# A helical minibinder against a Bacillota HPt domain

The target, an HPt domain-containing protein from Bacillota: MNIRECYDTIGADFEDVLGRLGSESLIQRFALKFIDDGSYNELTEALAEKNAEKAFRAAHTLKGICLNLGLKNLYTVSSDLTEKLRGRELDGYEALYEKVSEQYKITVNALKSVE

The starting binder, 94 residues long: NNDAGLEGVSPEDKEKYREFIRGEVRKIIKEEGLEDAAEEDVEEAVKLIANIVIRIKLQKGLKSVKEAYRKNLDFIKNVLKIQLAIKKAERARQ

The two are predicted to dock like this:
């Protein structure tokens, strides 16, 4: 599967990212680096530790990466969690985190299928 | 090719924008502790980022490259970090 087909599969906006980055090869290079990004694991660990400040920073970083790469669905759920964590209150985070976890797994599995 | 969508921008304007971006990128490198990056890779990143910022200006109808840069600073910092990491890995394979 090529990177354009991957973007279509996960509902990401390929043409928007192409308009900013200028080439399909650059999109692929940056998107495949997302597989190695540690922000999701940092988010998961911070929430398990009940460290709201660290969780906010990790969610905010993940959101920014998703915006850069046009990963629209993961961006949307990461943004919702970021706004929840902005006040450093953990009460009720679980439902938002589950949406992030679901979209993260979908996104990474699709990116791993790019040749 | 990184010049897609920039056919209406003069070479003089492109160089002017690169000079602005070069100054800003050097500040980011100092702030983020990226001074170990090779100068050749930094200059390549400057050219890439300048083109991206110009495209954002045109895509969003903004009045200046400066405004486009400032409104998108977090995005630009991430592009810089990723680009330098890629180029560093490529050098290690050579």
């Amino acid at each position: 599967m090529n990177i354009r087909e991957c973007y279509d599969t996960i509902g990401a906006d390929f043409e928007d990212v192409l308009g900013r980055l200028g080439s399909e090869s650059l999109i692929q290079r940056f998107a495949l680096k997302f597989i190695d990004d540690g922000s999701y694991n940092e988010l998961t660990e911070a929430l398990a530790e009940k460290n709201a400040e660290k969780a906010f920073r990790a969610a905010h970083t993940l959101k920014g990466i998703c915006l850069n790469l046009g990963l629209k669905n993961l961006y949307t759920v990461s943004s919702d969690l970021t706004e929840k964590l902005r006040g450093r209150e953990l009460d009720g985070y679980e439902a938002l985190y589950e949406k992030v976890s679901e979209q993260y797994k979908i996104t990474v599995n699709a990116l791993k299928s790019v040749e | 090719n990184n010049d897609a969508g920039l056919e209406g921008v003069s070479p003089e304007d492109k160089e002017k924008y690169r000079e602005f971006i070069r100054g800003e990128v050097r500040k980011i490198i100092k702030e983020e502790g990226l001074e170990d990056a090779a100068e050749e890779d930094v200059e390549e990143a400057v050219k890439l980022i300048a083109n991206i910022v110009i495209r954002i200006k045109l895509q969003k109808g903004l009045k200046s490259v400066k405004e486009a840069y400032r409104k998108n600073l977090d995005f630009i910092k991430n592009v810089l970090k990723i680009q330098l990491a890629i180029k560093k890995a490529e050098r290690a394979r050579q």

The site is a largely helical surface where the target's hydrophobic Leu21, Leu26, Phe30, Ile65 and Leu69 lie among polar residues such as Asp16, Arg20, Arg29, Lys33 and Asn68. The binder meets it with helices 2 and 3. All structures here are predicted, and every binding outcome is computed from them rather than measured. Each mutant is compared with the baseline, the best binder so far.

## Ile52Asp and Glu90Gln

The binder's Ile52, in helix 2, rests against target Leu21, while Glu90 in helix 3 has no lasting contact. The pair is predicted to be severely damaging, and no reliable binding pose emerges. A charged carboxylate beside a leucine is the likelier cause.

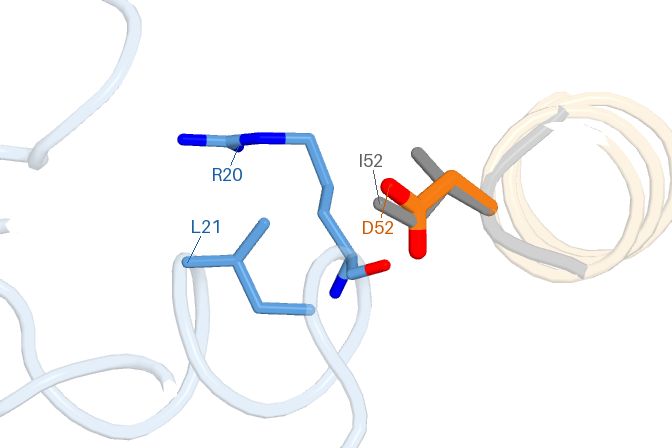
Ile52Asp overlaid on the baseline pose near target Arg20 and Leu21, with the old side chain gray, the new one orange and target residues blue. These views use one predicted model apiece and draw its polar contacts as dashes; the text goes by what most predictions agree on, which may be fewer bonds.

## Ala4Val and Ile82Gly

Ala4, in a binder loop, grazes target Gly22, and Ile82 in helix 3 lies against target Phe30 and Lys33. This mutant is predicted to be damaging. Val4 still only grazes Gly22, but Gly82 loses its contacts. Glycine probably leaves a gap and may also loosen the helix.

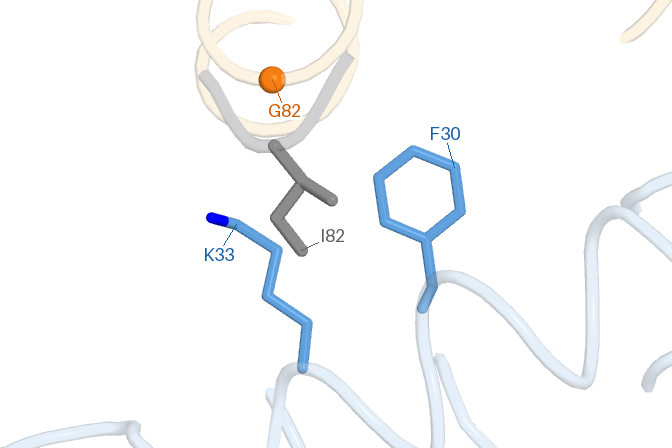
Ile82Gly with target Phe30 and Lys33.

## Lys63Pro and Asn78Ala

Lys63 occupies a binder loop clear of the target, and Asn78 in helix 3 brushes target Ile65 and Asn68. Together the mutations are predicted to be advantageous, and both enter the baseline. The contacts do not explain why: neither new residue engages the target, and binder Lys60 now approaches the like-charged target Arg20. Proline may stiffen the loop, or alanine steady the helix.

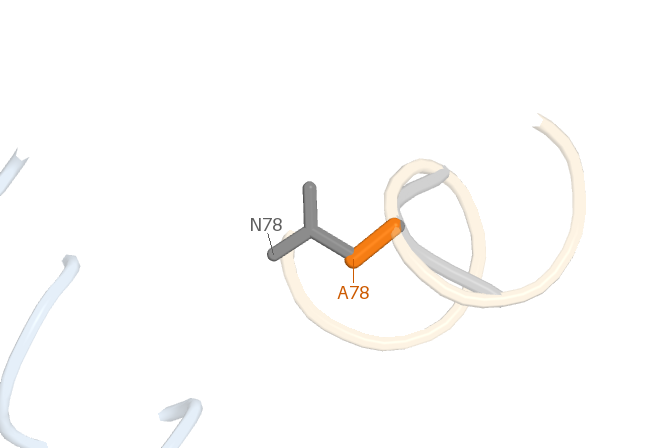
Asn78Ala, with the old binder overlaid on the new pose and no target residue near enough to draw.

## Ala78Tyr and Ile86Leu

In helix 3, Ala78 makes no steady contact and Ile86 leans on target Arg29. The combination is predicted to be strongly advantageous and becomes the baseline.

Leu86 keeps the Arg29 contact. Tyr78 packs against target Phe30, Asp37, Ile65 and Leu69 and hydrogen-bonds to the backbone of Phe30 and Phe34. Its ring appears to fill hydrophobic space while its hydroxyl finds polar partners. Elsewhere, binder Leu48 reaches target Phe30, binder Asp74 hydrogen-bonds to target His60, and binder Arg55 trades contact with target Gly19 for a hydrogen bond to the Leu21 backbone.

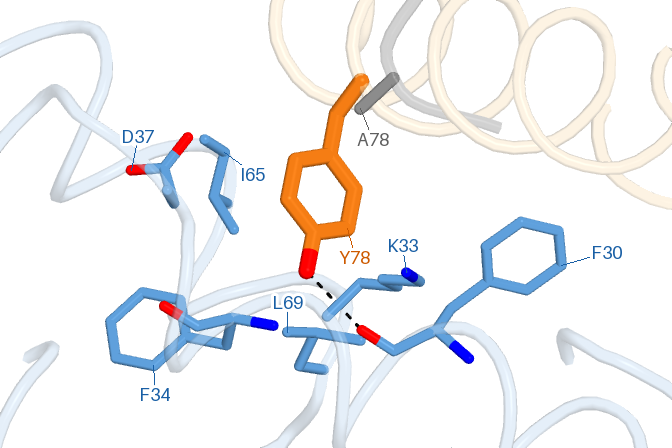
Ala78Tyr among target Phe30, Lys33, Phe34, Asp37, Ile65 and Leu69.

## Asp3Glu and Leu86Ile

Asp3 is a loop residue without a stable partner, and Leu86 touches target Arg29. These mutations are predicted to be tolerated, leaving the baseline unchanged. Glu3 stays free and Ile86 meets Arg29. Since restoring isoleucine has no apparent cost, Tyr78 probably accounts for the preceding gain.

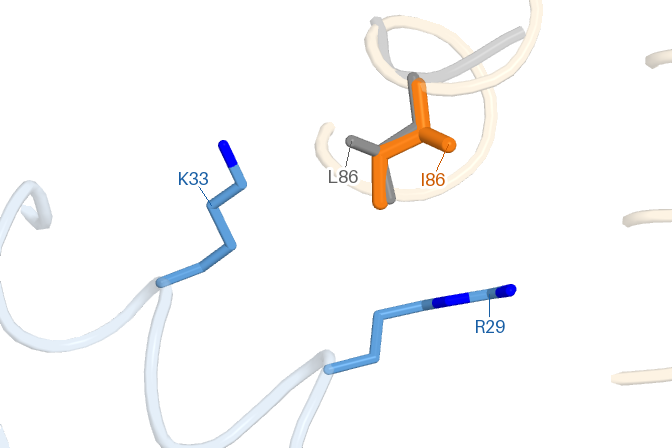
Leu86Ile near target Arg29 and Lys33.

## Ile82Val and Leu86Lys

Ile82 covers target Phe30 and Lys33, with Leu86 a helical turn away against Arg29. The pair is predicted to be tolerated but is not adopted. Val82 retains its predecessor's contacts, so a smaller hydrophobe seems sufficient. Lys86 still packs against Arg29 despite their like charges.

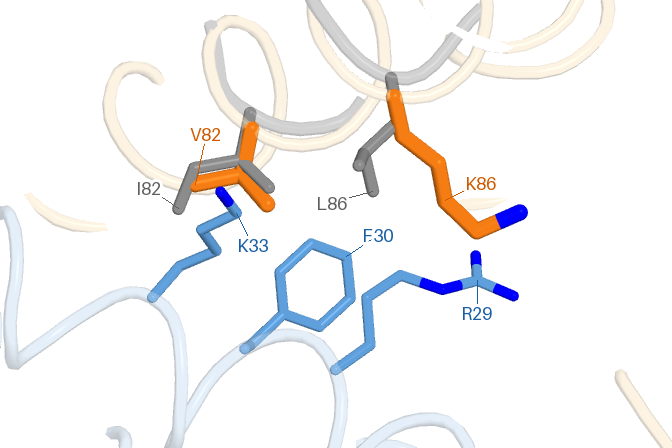
Ile82Val and Leu86Lys with target Arg29, Phe30 and Lys33.

## Gln59Lys and Phe75Trp

Gln59 in helix 2 hydrogen-bonds to target Arg20 and to both the side chain and backbone of Asp16. Phe75 in helix 3 nestles against target Leu21, Asn68 and Leu69. Replacing both is predicted to be damaging.

Lys59 packs against Asp16 and Arg20, with a salt bridge to Asp16 in place of the hydrogen-bond network. Trp75 adds contact with target Phe30, while binder Tyr78 loses Leu69. The larger ring may crowd its neighbor, or lysine may suit Arg20 poorly.

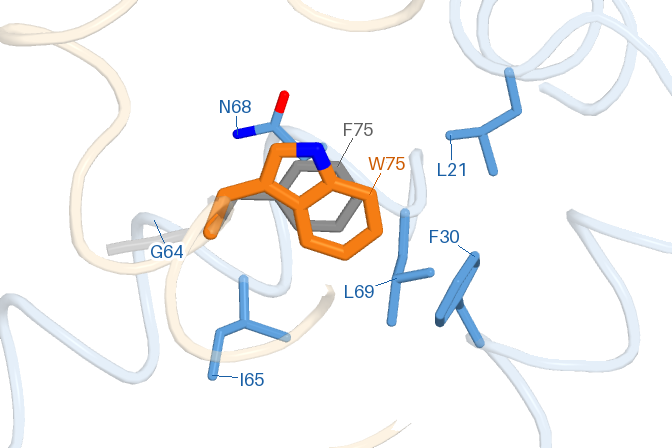
Phe75Trp among target Leu21, Phe30, Asn68 and Leu69.

## Asn1Ile and Ala4Asn

Both Asn1 and Ala4, in the binder's N-terminal loop, skim target Gly22. The mutations are predicted to be neutral, so the baseline stands. Ile1 loses contact and Asn4 hydrogen-bonds to the Gly22 backbone. A bond from a presumably flexible tail may be worth little.

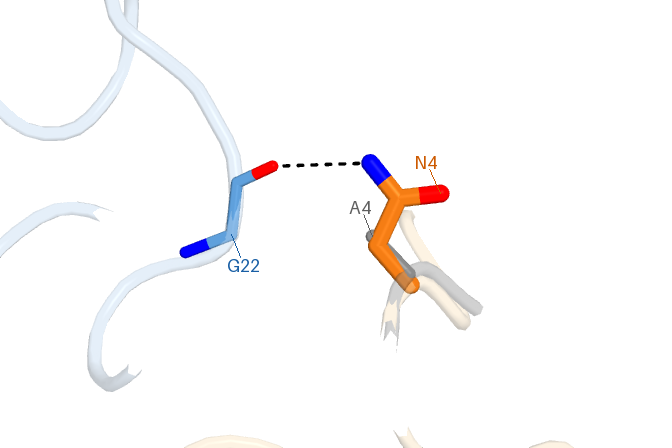
Ala4Asn beside target Gly22.

## Ile56Arg and Phe75Thr

Ile56 in helix 2 lies against target Arg20, and Phe75 against Leu21, Asn68 and Leu69. This mutant is predicted to be highly damaging, with no dependable pose. Arginine could repel Arg20, and threonine is probably too small and polar to replace the ring; either might suffice.

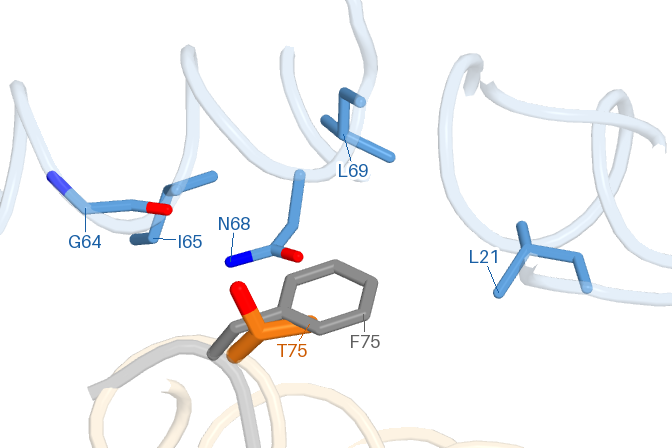
Phe75Thr overlaid on the baseline pose near target Leu21, Asn68 and Leu69.

## Phe75Leu and Leu86Gln

Phe75 sits against target Leu21, Asn68 and Leu69, and Leu86 against Arg29. Again the pair is predicted to be severely damaging, and the binder cannot be placed with confidence. Position 86 has accepted other side chains, so suspicion falls on Leu75: hydrophobicity alone seems unable to replace phenylalanine's shape.

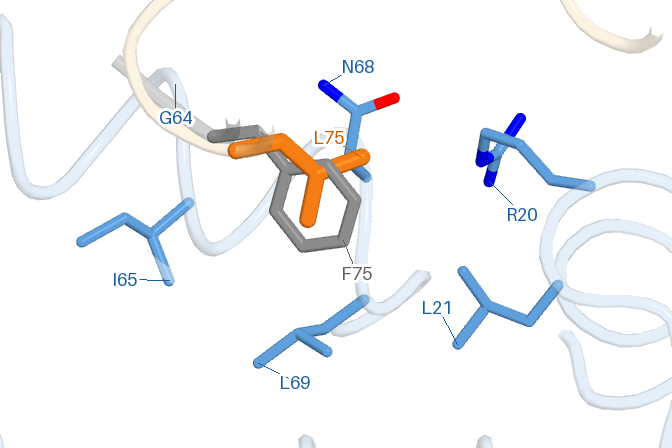
Phe75Leu overlaid on the baseline pose near target Leu21, Asn68 and Leu69.

## Gln59Arg and Val79Lys

Gln59 bridges target Asp16 and Arg20, while Val79 in helix 3 contacts target Phe30. The double mutation is predicted to be very damaging and yields no credible pose. Both changes are plausible causes, since one brings positive charge toward Arg20 and the other puts it on a hydrophobic patch.

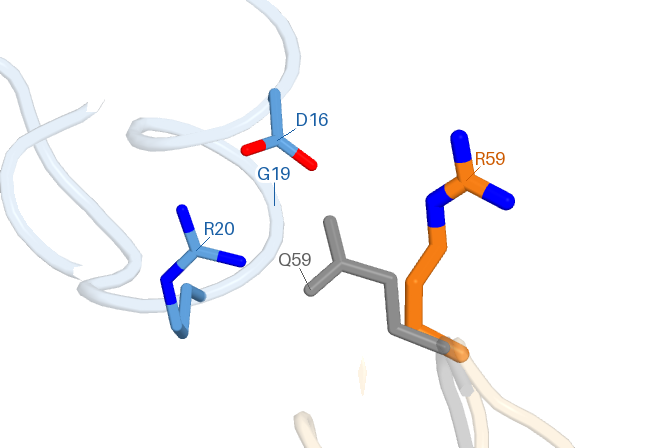
Gln59Arg overlaid on the baseline pose near target Asp16, Gly19 and Arg20.

## Asn1Ser and Ile52Glu

Asn1 lightly touches target Gly22, and Ile52 packs against target Leu21. The change is predicted to be damaging. Ser1 makes no steady contact, Glu52 still reaches Leu21, and binder Arg55 regains target Gly19. As with aspartate, the likely cost is charge against a nonpolar surface, perhaps softened by glutamate's longer chain.

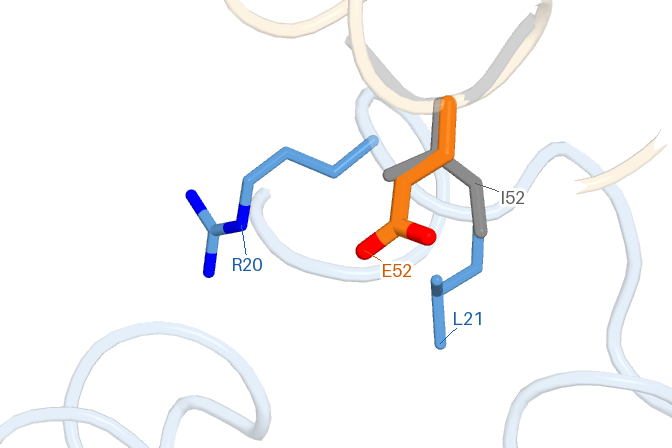
Ile52Glu beside target Arg20 and Leu21.

## Lys60Arg and Leu86Phe

Lys60 in helix 2 lies near the like-charged target Arg20, and Leu86 meets Arg29. These substitutions are predicted to be tolerated and are not carried forward. Arg60 stays near Arg20, touches target Leu67 and hydrogen-bonds to Asn68; Phe86 keeps the Arg29 contact. Other contacts form too, but binder Arg55 loses its bond to the target Leu21 backbone, so gains and losses may cancel.

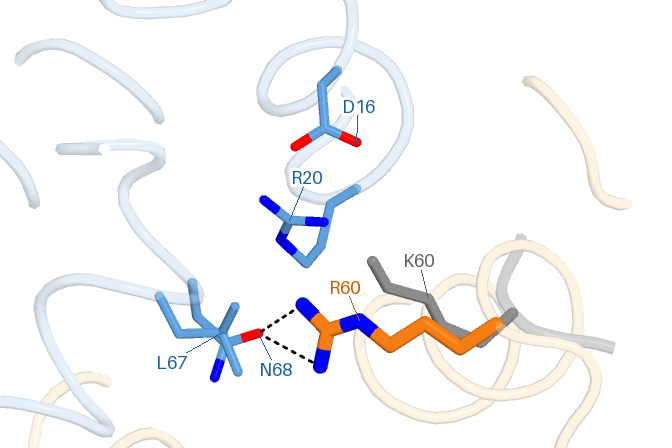
Lys60Arg with target Asp16, Arg20, Leu67 and Asn68.

## Tyr69Phe and Leu86Glu

In helix 3, Tyr69 has no regular partner and Leu86 rests on target Arg29. The pair is predicted to be neutral, and the baseline remains. Phe69 stays clear, while Glu86 forms salt bridges with target Arg29 and Lys33. Competition from water may leave such ion pairs with little net value.

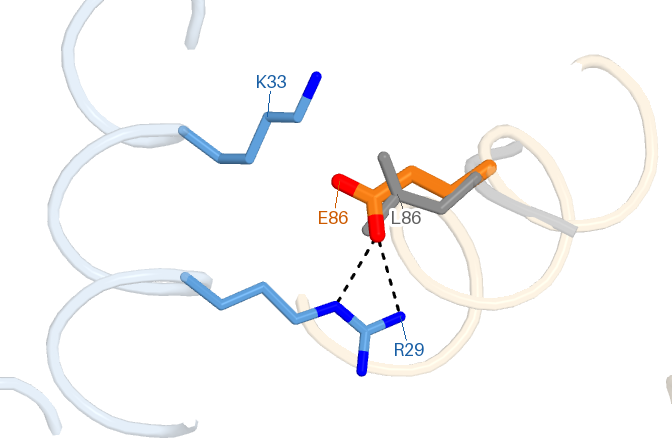
Leu86Glu with target Arg29 and Lys33.

## Ile52Glu and Arg55Trp

Ile52 contacts target Leu21, and Arg55, also in helix 2, packs against target Arg20 and hydrogen-bonds to the Leu21 backbone. Changing both is predicted to be severely damaging.

Glu52 leaves Leu21 for a salt bridge with Arg20, and Trp55 lies against Gly19 and Arg20, bonding to the Gly19 backbone. Binder Ile56 and Gln59 lose their Arg20 interactions, and Gln59 its bond to the target Asp16 backbone. The drop exceeds that of the other Glu52 mutant, suggesting that tryptophan further unsettles helix 2.

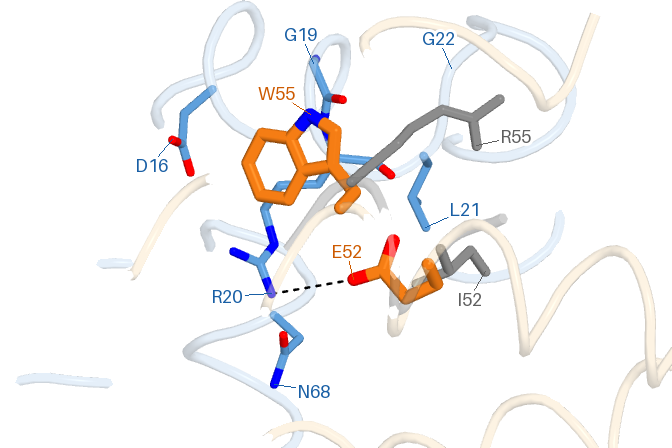
Arg55Trp and Ile52Glu near target Gly19, Arg20 and Leu21.

## Gln59Asn and Phe75Ile

Gln59 links target Asp16 and Arg20, and Phe75 spans Leu21, Asn68 and Leu69. This mutant is predicted to be highly damaging. Asn59 bonds to the target Gly19 backbone instead, and Ile75 keeps only Asn68. Hydrogen bonds from binder Arg55 and Asn72 also disappear. Both replacements are probably too short to reach all the original partners.

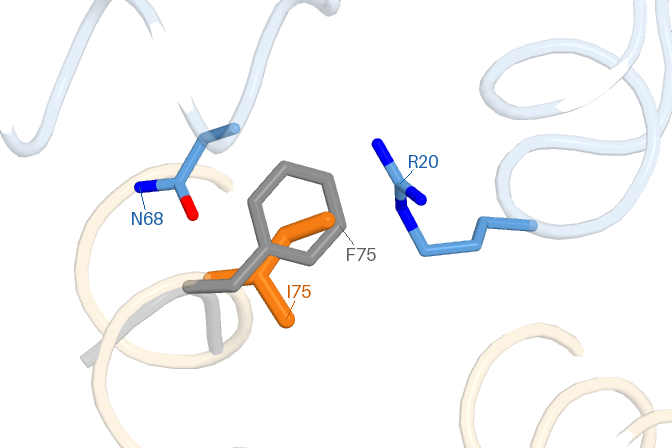
Phe75Ile near target Arg20 and Asn68, with the old binder overlaid on the new pose.

## The resulting design

The best design overall: NNDAGLEGVSPEDKEKYREFIRGEVRKIIKEEGLEDAAEEDVEEAVKLIANIVIRIKLQKGLPSVKEAYRKNLDFIKYVLKIQLALKKAERARQ

It carries Lys63Pro, Asn78Tyr and Ile86Leu. Its interface is modelled with confidence, and it is predicted to bind far better than the starting binder.

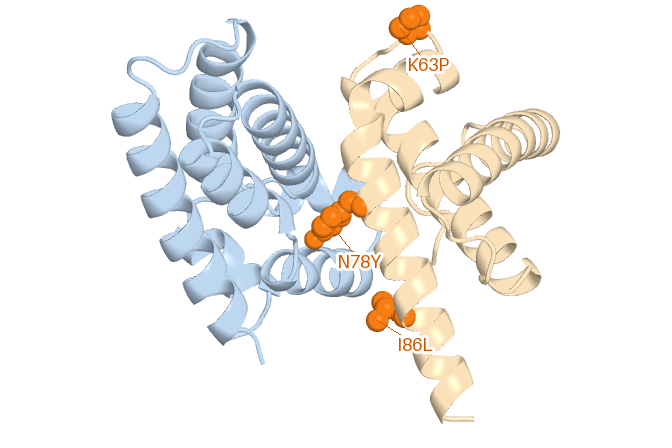
The final complex, with the target pale blue, the binder pale orange and side chains that differ from the start as orange spheres.

## What the target wants from a binder

The predictions favor an aromatic pair on binder helix 3: Tyr78, combining packing with backbone hydrogen bonds around target Phe30, and Phe75 against target Leu21 and Leu69. Every mutant with a larger or smaller residue at 75 fares worse, though each carries a second mutation. Hydrophobic support comes from Val79 and from isoleucine or valine at 82.

On helix 2, the predictions favor nonpolar Ile52 and Ile56, with Arg55 and Gln59 supplying hydrogen bonds around target Asp16, Arg20 and Leu21. The evidence for 56, 59 and 79 is less direct, because their partner mutations could explain the losses.

The changes to avoid are acids at 52, glycine at 82 and probably positive charge at 56, 59 or 79. Binder position 86 and the N-terminal loop appear permissive, but new salt bridges or hydrogen bonds there bring no predicted gain.